Client: The target is a DUF3805 domain-containing protein from Nitrospirota.

Target sequence: MGKKITYERWINLYLPDNWNEREEMGYVVLEKEGWPGMIQLSFIERDNTSISSHEAAVALLEDVLEDRDVPFPREAIKVEERGETSIATVDYTYNEKEEPTHWRIWFLVDKTRALMAAYISDPGHDVPHLEEAVSIVADIEFISLLDNDADGGSLSNMDDDATIESIANTDD

Starting binder: QSSLKPKSREDKIRNALMRIYILWVLTIYAGSQRGSGLHMHFRGYDSSDEAYAAQAAREAEVLEELER

Modelled complex:
Amino acid sequence: MGKKITYERWINLYLPDNWNEREEMGYVVLEKEGWPGMIQLSFIERDNTSISSHEAAVALLEDVLEDRDVPFPREAIKVEERGETSIATVDYTYNEKEEPTHWRIWFLVDKTRALMAAYISDPGHDVPHLEEAVSIVADIEFISLLDNDADGGSLSNMDDDATIESIANTDD
Amino acid sequence: QSSLKPKSREDKIRNALMRIYILWVLTIYAGSQRGSGLHMHFRGYDSSDEAYAAQAAREAEVLEELER
Repeated sequence: MGKKITYERWINLYLPDNWNEREEMGYVVLEKEGWPGMIQLSFIERDNTSISSHEAAVALLEDVLEDRDVPFPREAIKVEERGETSIATVDYTYNEKEEPTHWRIWFLVDKTRALMAAYISDPGHDVPHLEEAVSIVADIEFISLLDNDADGGSLSNMDDDATIESIANTDD
Repeated sequence: QSSLKPKSREDKIRNALMRIYILWVLTIYAGSQRGSGLHMHFRGYDSSDEAYAAQAAREAEVLEELER
């Protein structure tokens, strides 16, 4: 039977049977018994910046690829939008001089949070394991921050009733 | 110089994960110094430049030891 893991103010995570989580110093590792491949989760706080979640997801992923000096075409980056979350993804097999590896990297980004999920395994024979890793990451969702504002007041009043058009600088 | 202690495939993958994490810590730290508004979420550490730098240095040392 699988299990649900909650990282408060960040994500809910569902692990299937035989997948386990452990915490390193600064990141989470997900691994499956009998398979050498692993998923790393790294959590990044964003100040409320002017850069959109879409721009941030792509920029973060490009930075990873550039810093690793990976000869990788940037047009292979795939981006999707899921509500307020932008998700940038790349998949590649990288044969450094001595150690070929298969990588899949996701950046999930919303207004205040970014998550890197990085999957590494053996190339060529890891397809079932990769498919499980993709499913795990696909089920990740950021926890709604608005739940913490439920008793703090009505935000709908501030937005719609203010109908700032009545005060409006447009009449100037 | 050739390695005298071959690592298991799992160990090599773990080292690669550590390397990408360390690159991230350094990248986010450098951007933070330039006002990027990005900060790594470190367990046990919050928000100081010294904490970021110390974590990055420690992770780099761990990675080098594991690769030997």

Consultant: Every structure and binding effect discussed here is predicted by computation rather than measured.

Client: What does G37->D do in the binder?

Consultant: Predicted binding is weaker. This loop glycine makes a backbone hydrogen bond with target D47. The mutant cannot be placed reliably, so repulsion between the aspartates is only a guess.

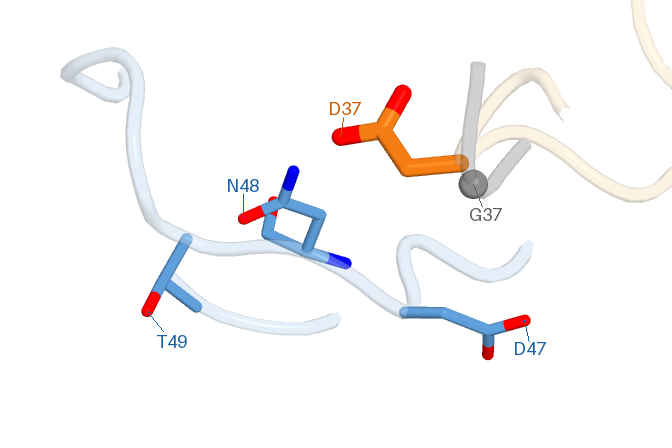
G37->D near target D47, N48 and T49, with the old side chain gray, the new one orange and target residues blue. These views use one predicted model apiece and draw its polar contacts as dashes; some don't hold up in repeat predictions, and the text doesn't count them.

Client: And R14->W/A16->L/R43->N?

Consultant: The combination is computed to be unfavorable. In the parent, R14 and A16 in the first helix touch target M38 and W103, and loop residue R43 forms a salt bridge with target E23. The mutant's placement is uncertain, and no single mutation can be blamed.

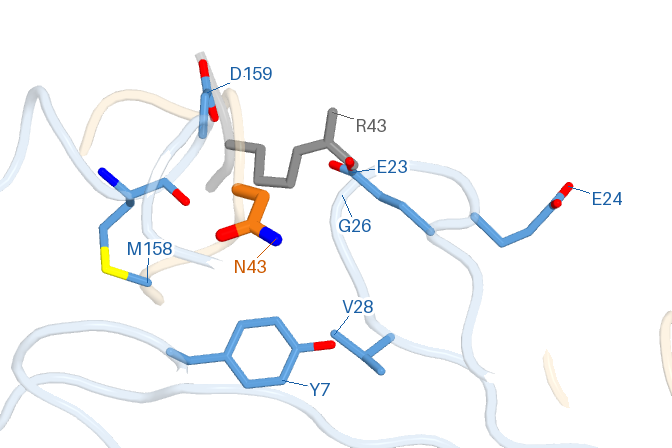
R43->N near target Y7, E23 and G26.

Client: What about Y21->F, in the first helix?

Consultant: It is predicted to be neutral, so the parent stays. Without its hydroxyl, the ring keeps target Q40 but loses Y27, while binder F42 picks up target G26.

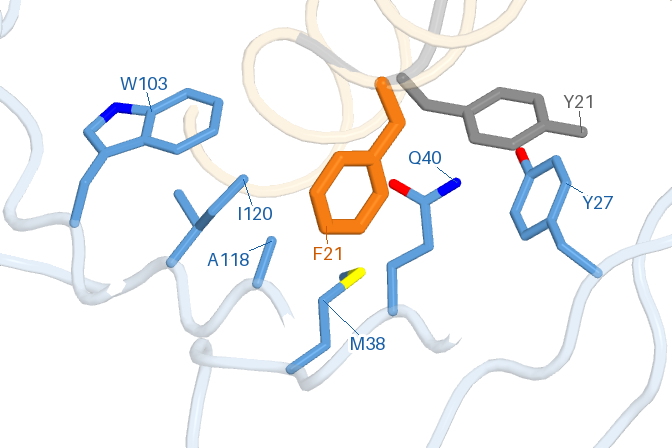
Y21->F near target Y27 and Q40, with the old binder overlaid on the new pose.

Client: A turn earlier, L17->M?

Consultant: Predicted affinity is essentially unchanged, and leucine remains. Methionine preserves leucine's contacts with target M38, Q40 and I120 and adds Y27 and V29. This largely nonpolar patch seems to accommodate a flexible hydrophobic chain.

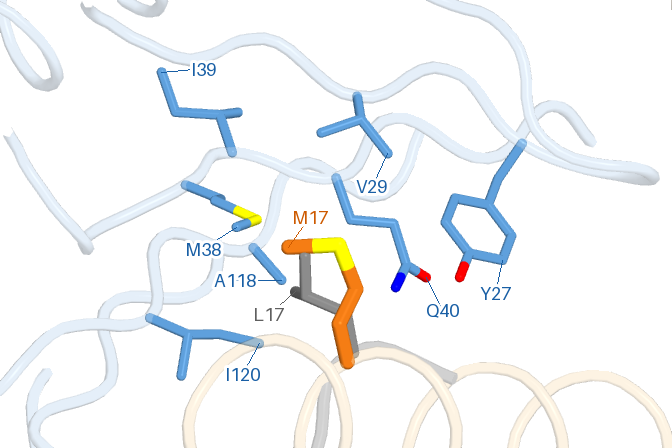
L17->M among target Y27, V29, M38, Q40 and I120.

Client: And L17->E?

Consultant: That is predicted to be deleterious. No dependable bound arrangement emerges, but burying a carboxylate against target M38 and I120 would probably be costly.

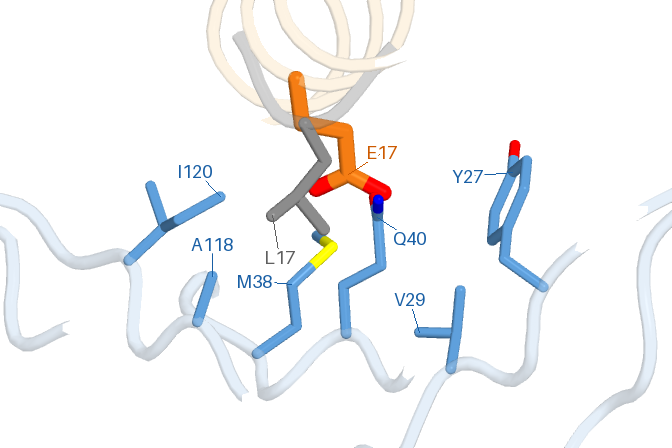
L17->E near target M38, Q40 and I120.

Client: How does T27->K fare, late in that helix?

Consultant: Predicted binding is much stronger, and this mutant becomes the parent. Threonine hydrogen-bonds to target D67; lysine forms a salt bridge with it and lies against target D63. A long, positive side chain appears to suit this acidic target helix.

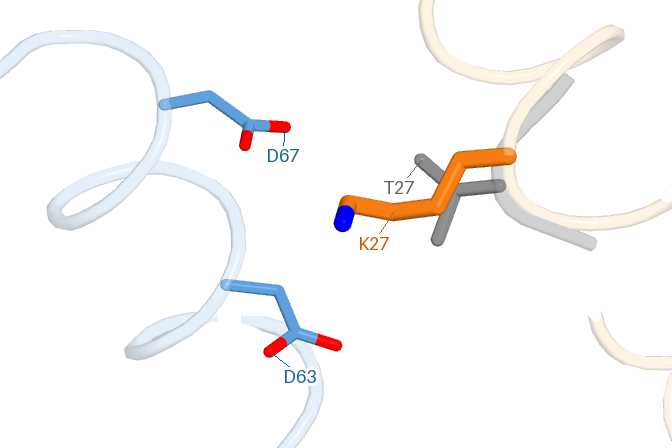
T27->K beside target D63 and D67.

Client: What happens with R9->T/K27->H/G37->Q?

Consultant: Predicted affinity is far lower. Binder positions 9 and 27 lose their salt bridges to target D122 and D67, though both stay in contact. Glutamine keeps the backbone bond to target D47. The lost charge pairs are a plausible cause, but the three effects cannot be separated.

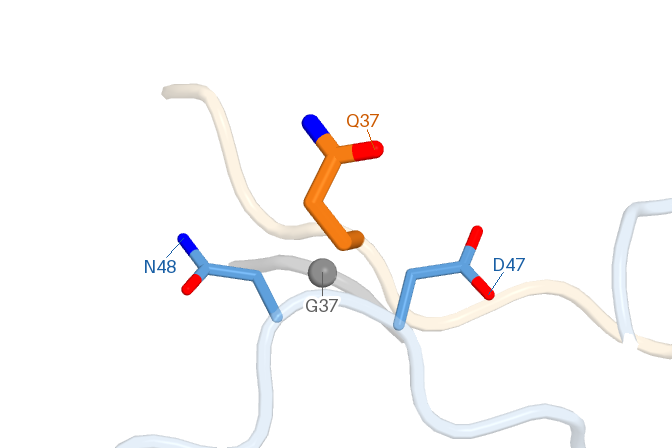
G37->Q beside target D47 and N48.

Client: What about L23->R?

Consultant: It is predicted to be neutral and is not kept. This helical leucine has no consistent target contact, and arginine only grazes target D67. Binder K27 gains a salt bridge to target E66, while binder W24 loses target M116.

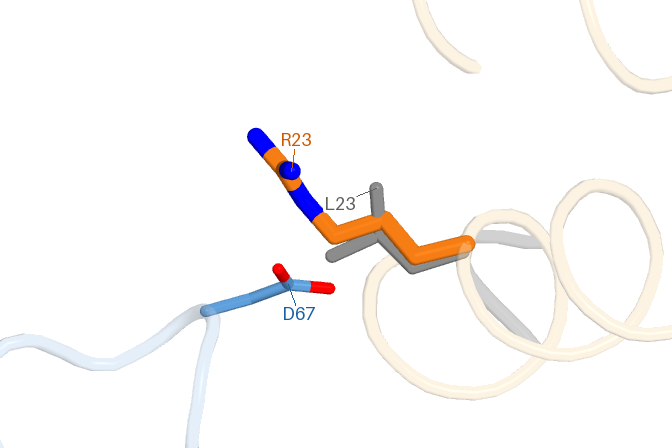
L23->R near target D67.

Client: And L17->R?

Consultant: It is computed to be strongly unfavorable. Leucine nestles among target M38, Q40, W103 and I120, whereas arginine finds no lasting partner. The binder shifts, and its K12 loses a salt bridge to target E99. As with glutamate, the patch seems to reject charge.

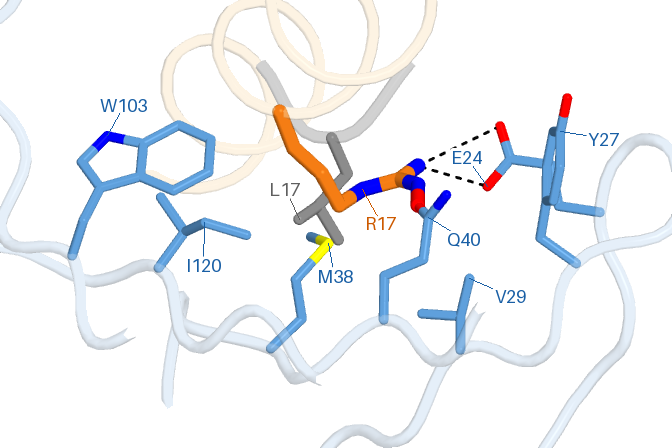
L17->R near target M38, Q40, W103 and I120.

Client: In the binder's strand, L38->F?

Consultant: Predicted binding is about the same, so leucine stays. The ring retains target I44 and R46 and also reaches N48 and L60. There seems to be room for bulk, but little reward.

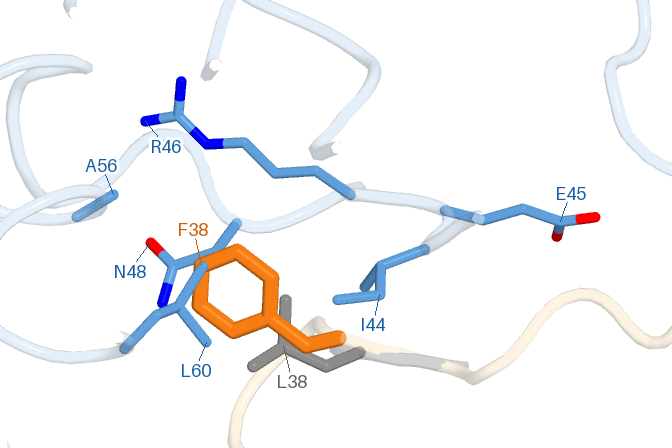
L38->F among target I44, R46, N48 and L60.

Client: What does L17->I do?

Consultant: Predicted affinity is lower. Isoleucine trades target W103 for Y27 and loses the backbone hydrogen bond to target Q40. Since methionine is tolerated, branching next to the backbone may be the difficulty.

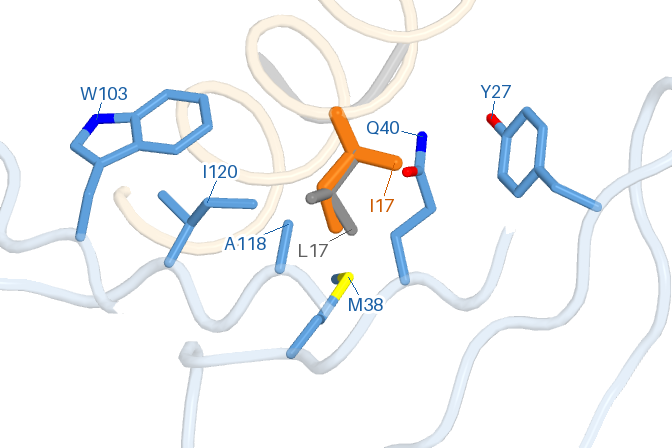
L17->I among target Y27, M38, Q40 and W103.

Client: And M40->R, in the strand?

Consultant: The computed effect is neutral, leaving the parent unchanged. Methionine rests on target I44, while arginine merely brushes target F43 and I44, suggesting that this side chain contributes little.

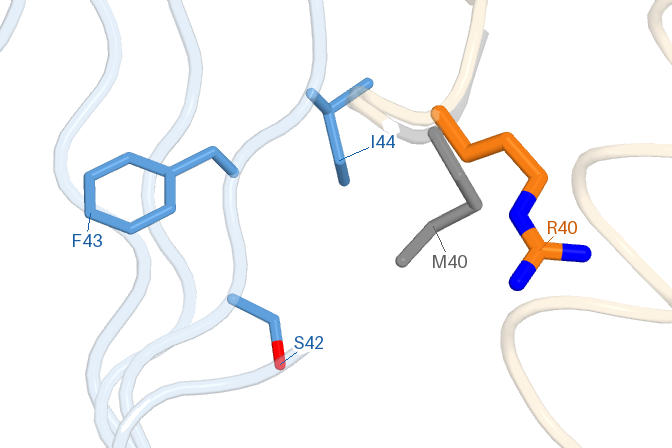
M40->R near target S42, F43 and I44.

Client: How about I20->E/W24->V/G37->N?

Consultant: Predicted binding is much weaker, and the binder shifts. Valine loses tryptophan's contacts with target L60, D63 and F107, glutamate loses isoleucine's contact with target R68, and the loop's backbone bond moves from target D47 to T49. An underfilled hydrophobic pocket could explain it, though any of the three may contribute.

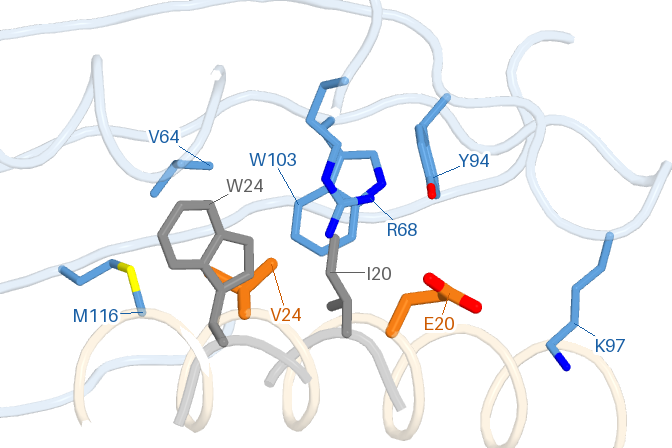
W24->V and I20->E near target V64, R68, W103 and M116, with the old binder overlaid on the new pose.

Client: And I13->L/I20->V/L23->S, all in the first helix?

Consultant: This set is predicted to be beneficial and gives the new parent. Leucine keeps target P36 and I120 while exchanging M38 for S121. Valine holds target W103 but lets go of R68, and serine adds a hydrogen bond to target D67. This mutant alone cannot apportion the credit.

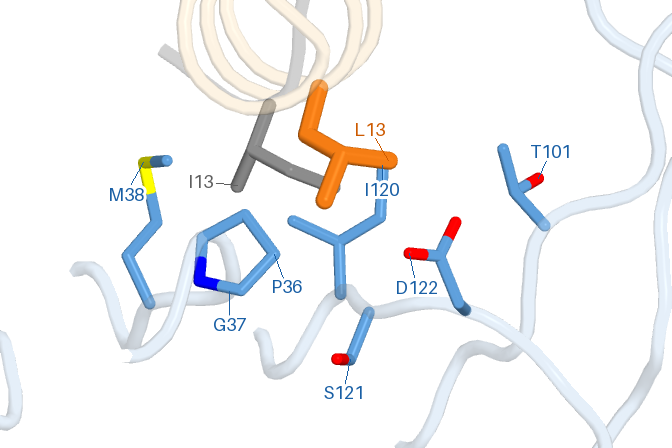
I13->L among target P36, M38, I120 and S121.

Client: What if only position 13 reverts, L13->I?

Consultant: The reversal is computed to be unfavorable, so leucine matters in this parent. Isoleucine keeps the same target partners and even regains M38, so its contacts do not explain the result.

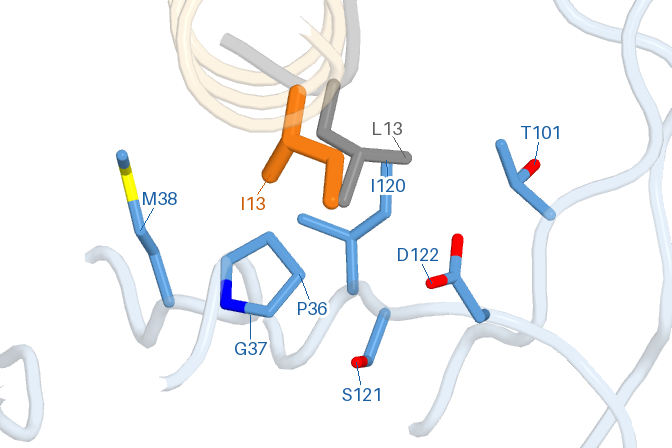
L13->I among target P36, M38, I120 and S121.

Client: In the second helix, E67->Y?

Consultant: Predicted affinity is lower. Glutamate forms a salt bridge with target K97. Tyrosine still touches that lysine and has a backbone hydrogen bond to it, which probably cannot replace the charge pair.

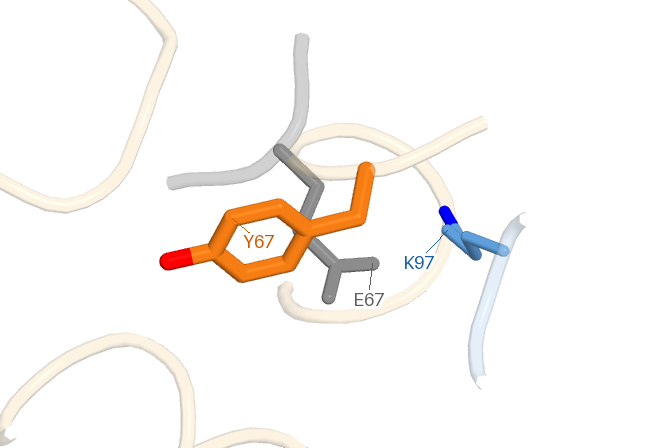
E67->Y beside target K97.

Client: What about H39->R, in the strand?

Consultant: It is computed to be highly favorable and is carried forward. Arginine keeps the backbone pairing with target E45 but drops histidine's hydrogen bond to target D47. Nearby, binder M40 gains contact with target I44, and binder H41 swaps a hydrogen bond to target W10 for ones to E45 and D160. Better seating of the strand or attraction to this acidic edge may help, though arginine shows no salt bridge.

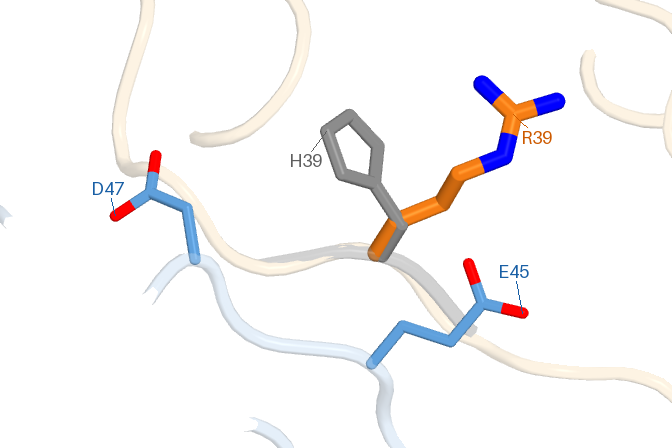
H39->R beside target E45 and D47.

Client: And E10->D/L17->F/R39->L?

Consultant: Together they are predicted to be strongly deleterious. Aspartate still touches target P36 and avoids glutamate's closeness to target E31. Phenylalanine leaves target M38 and I120 for Y27, M116 and A118. Leucine touches target D47 but loses the backbone pairing with E45. Either loss could matter, but neither is isolated.

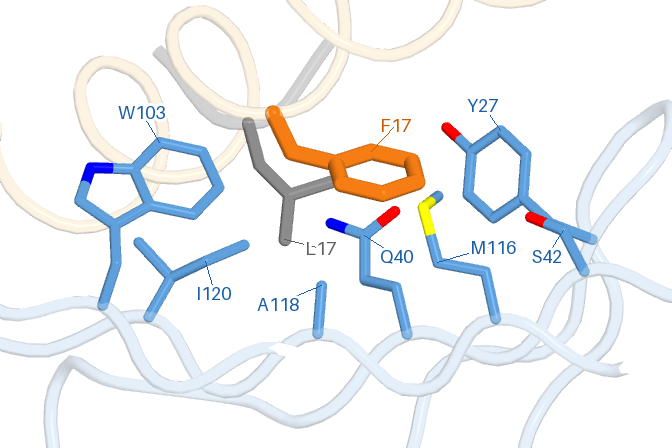
L17->F among target Y27, Q40, W103, M116 and A118.

Client: Which design ranks highest overall?

Consultant: The one carrying I13->L/I20->V/L23->S/T27->K/H39->R, whose predicted binding is much stronger than the starting binder's, with a confidently modelled interface.

Its sequence: QSSLKPKSREDKLRNALMRVYISWVLKIYAGSQRGSGLRMHFRGYDSSDEAYAAQAAREAEVLEELER

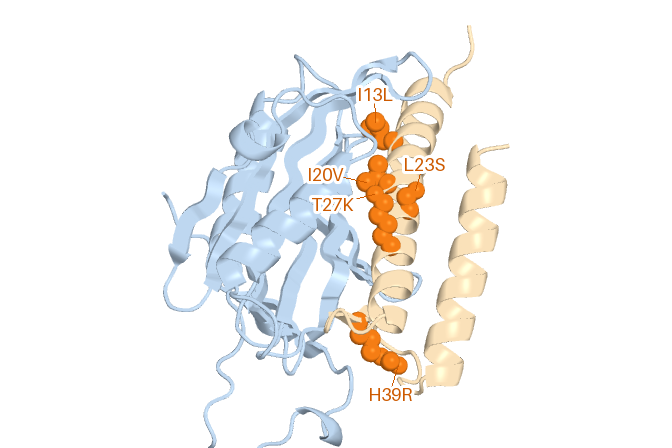
The whole final complex, with the target pale blue, the binder pale orange and side chains that differ from the start as orange spheres.

Client: So what does this target want from a binder?

Consultant: The predictions favor a helix with a hydrophobic face: L13 against target P36 and I120, L17 against target M38, W103 and I120, and W24 among target I44, L60, V64, F107 and M116. They favor positive residues around that face, most clearly K27 beside target E66 and D67, with binder R9, K12 and R19 also forming salt bridges. Binder G37, R39 and H41 pair through their backbones with target D47, E45 and F43, and arginine is preferred to histidine at 39.

Binder positions 21, 23, 38 and 40 show some latitude. The predictions argue against either charge at binder position 17, isoleucine at 13 or 17, aspartate at 37 and tyrosine at 67. Shrinking binder W24 also looks risky, although that evidence comes only from a combined mutant.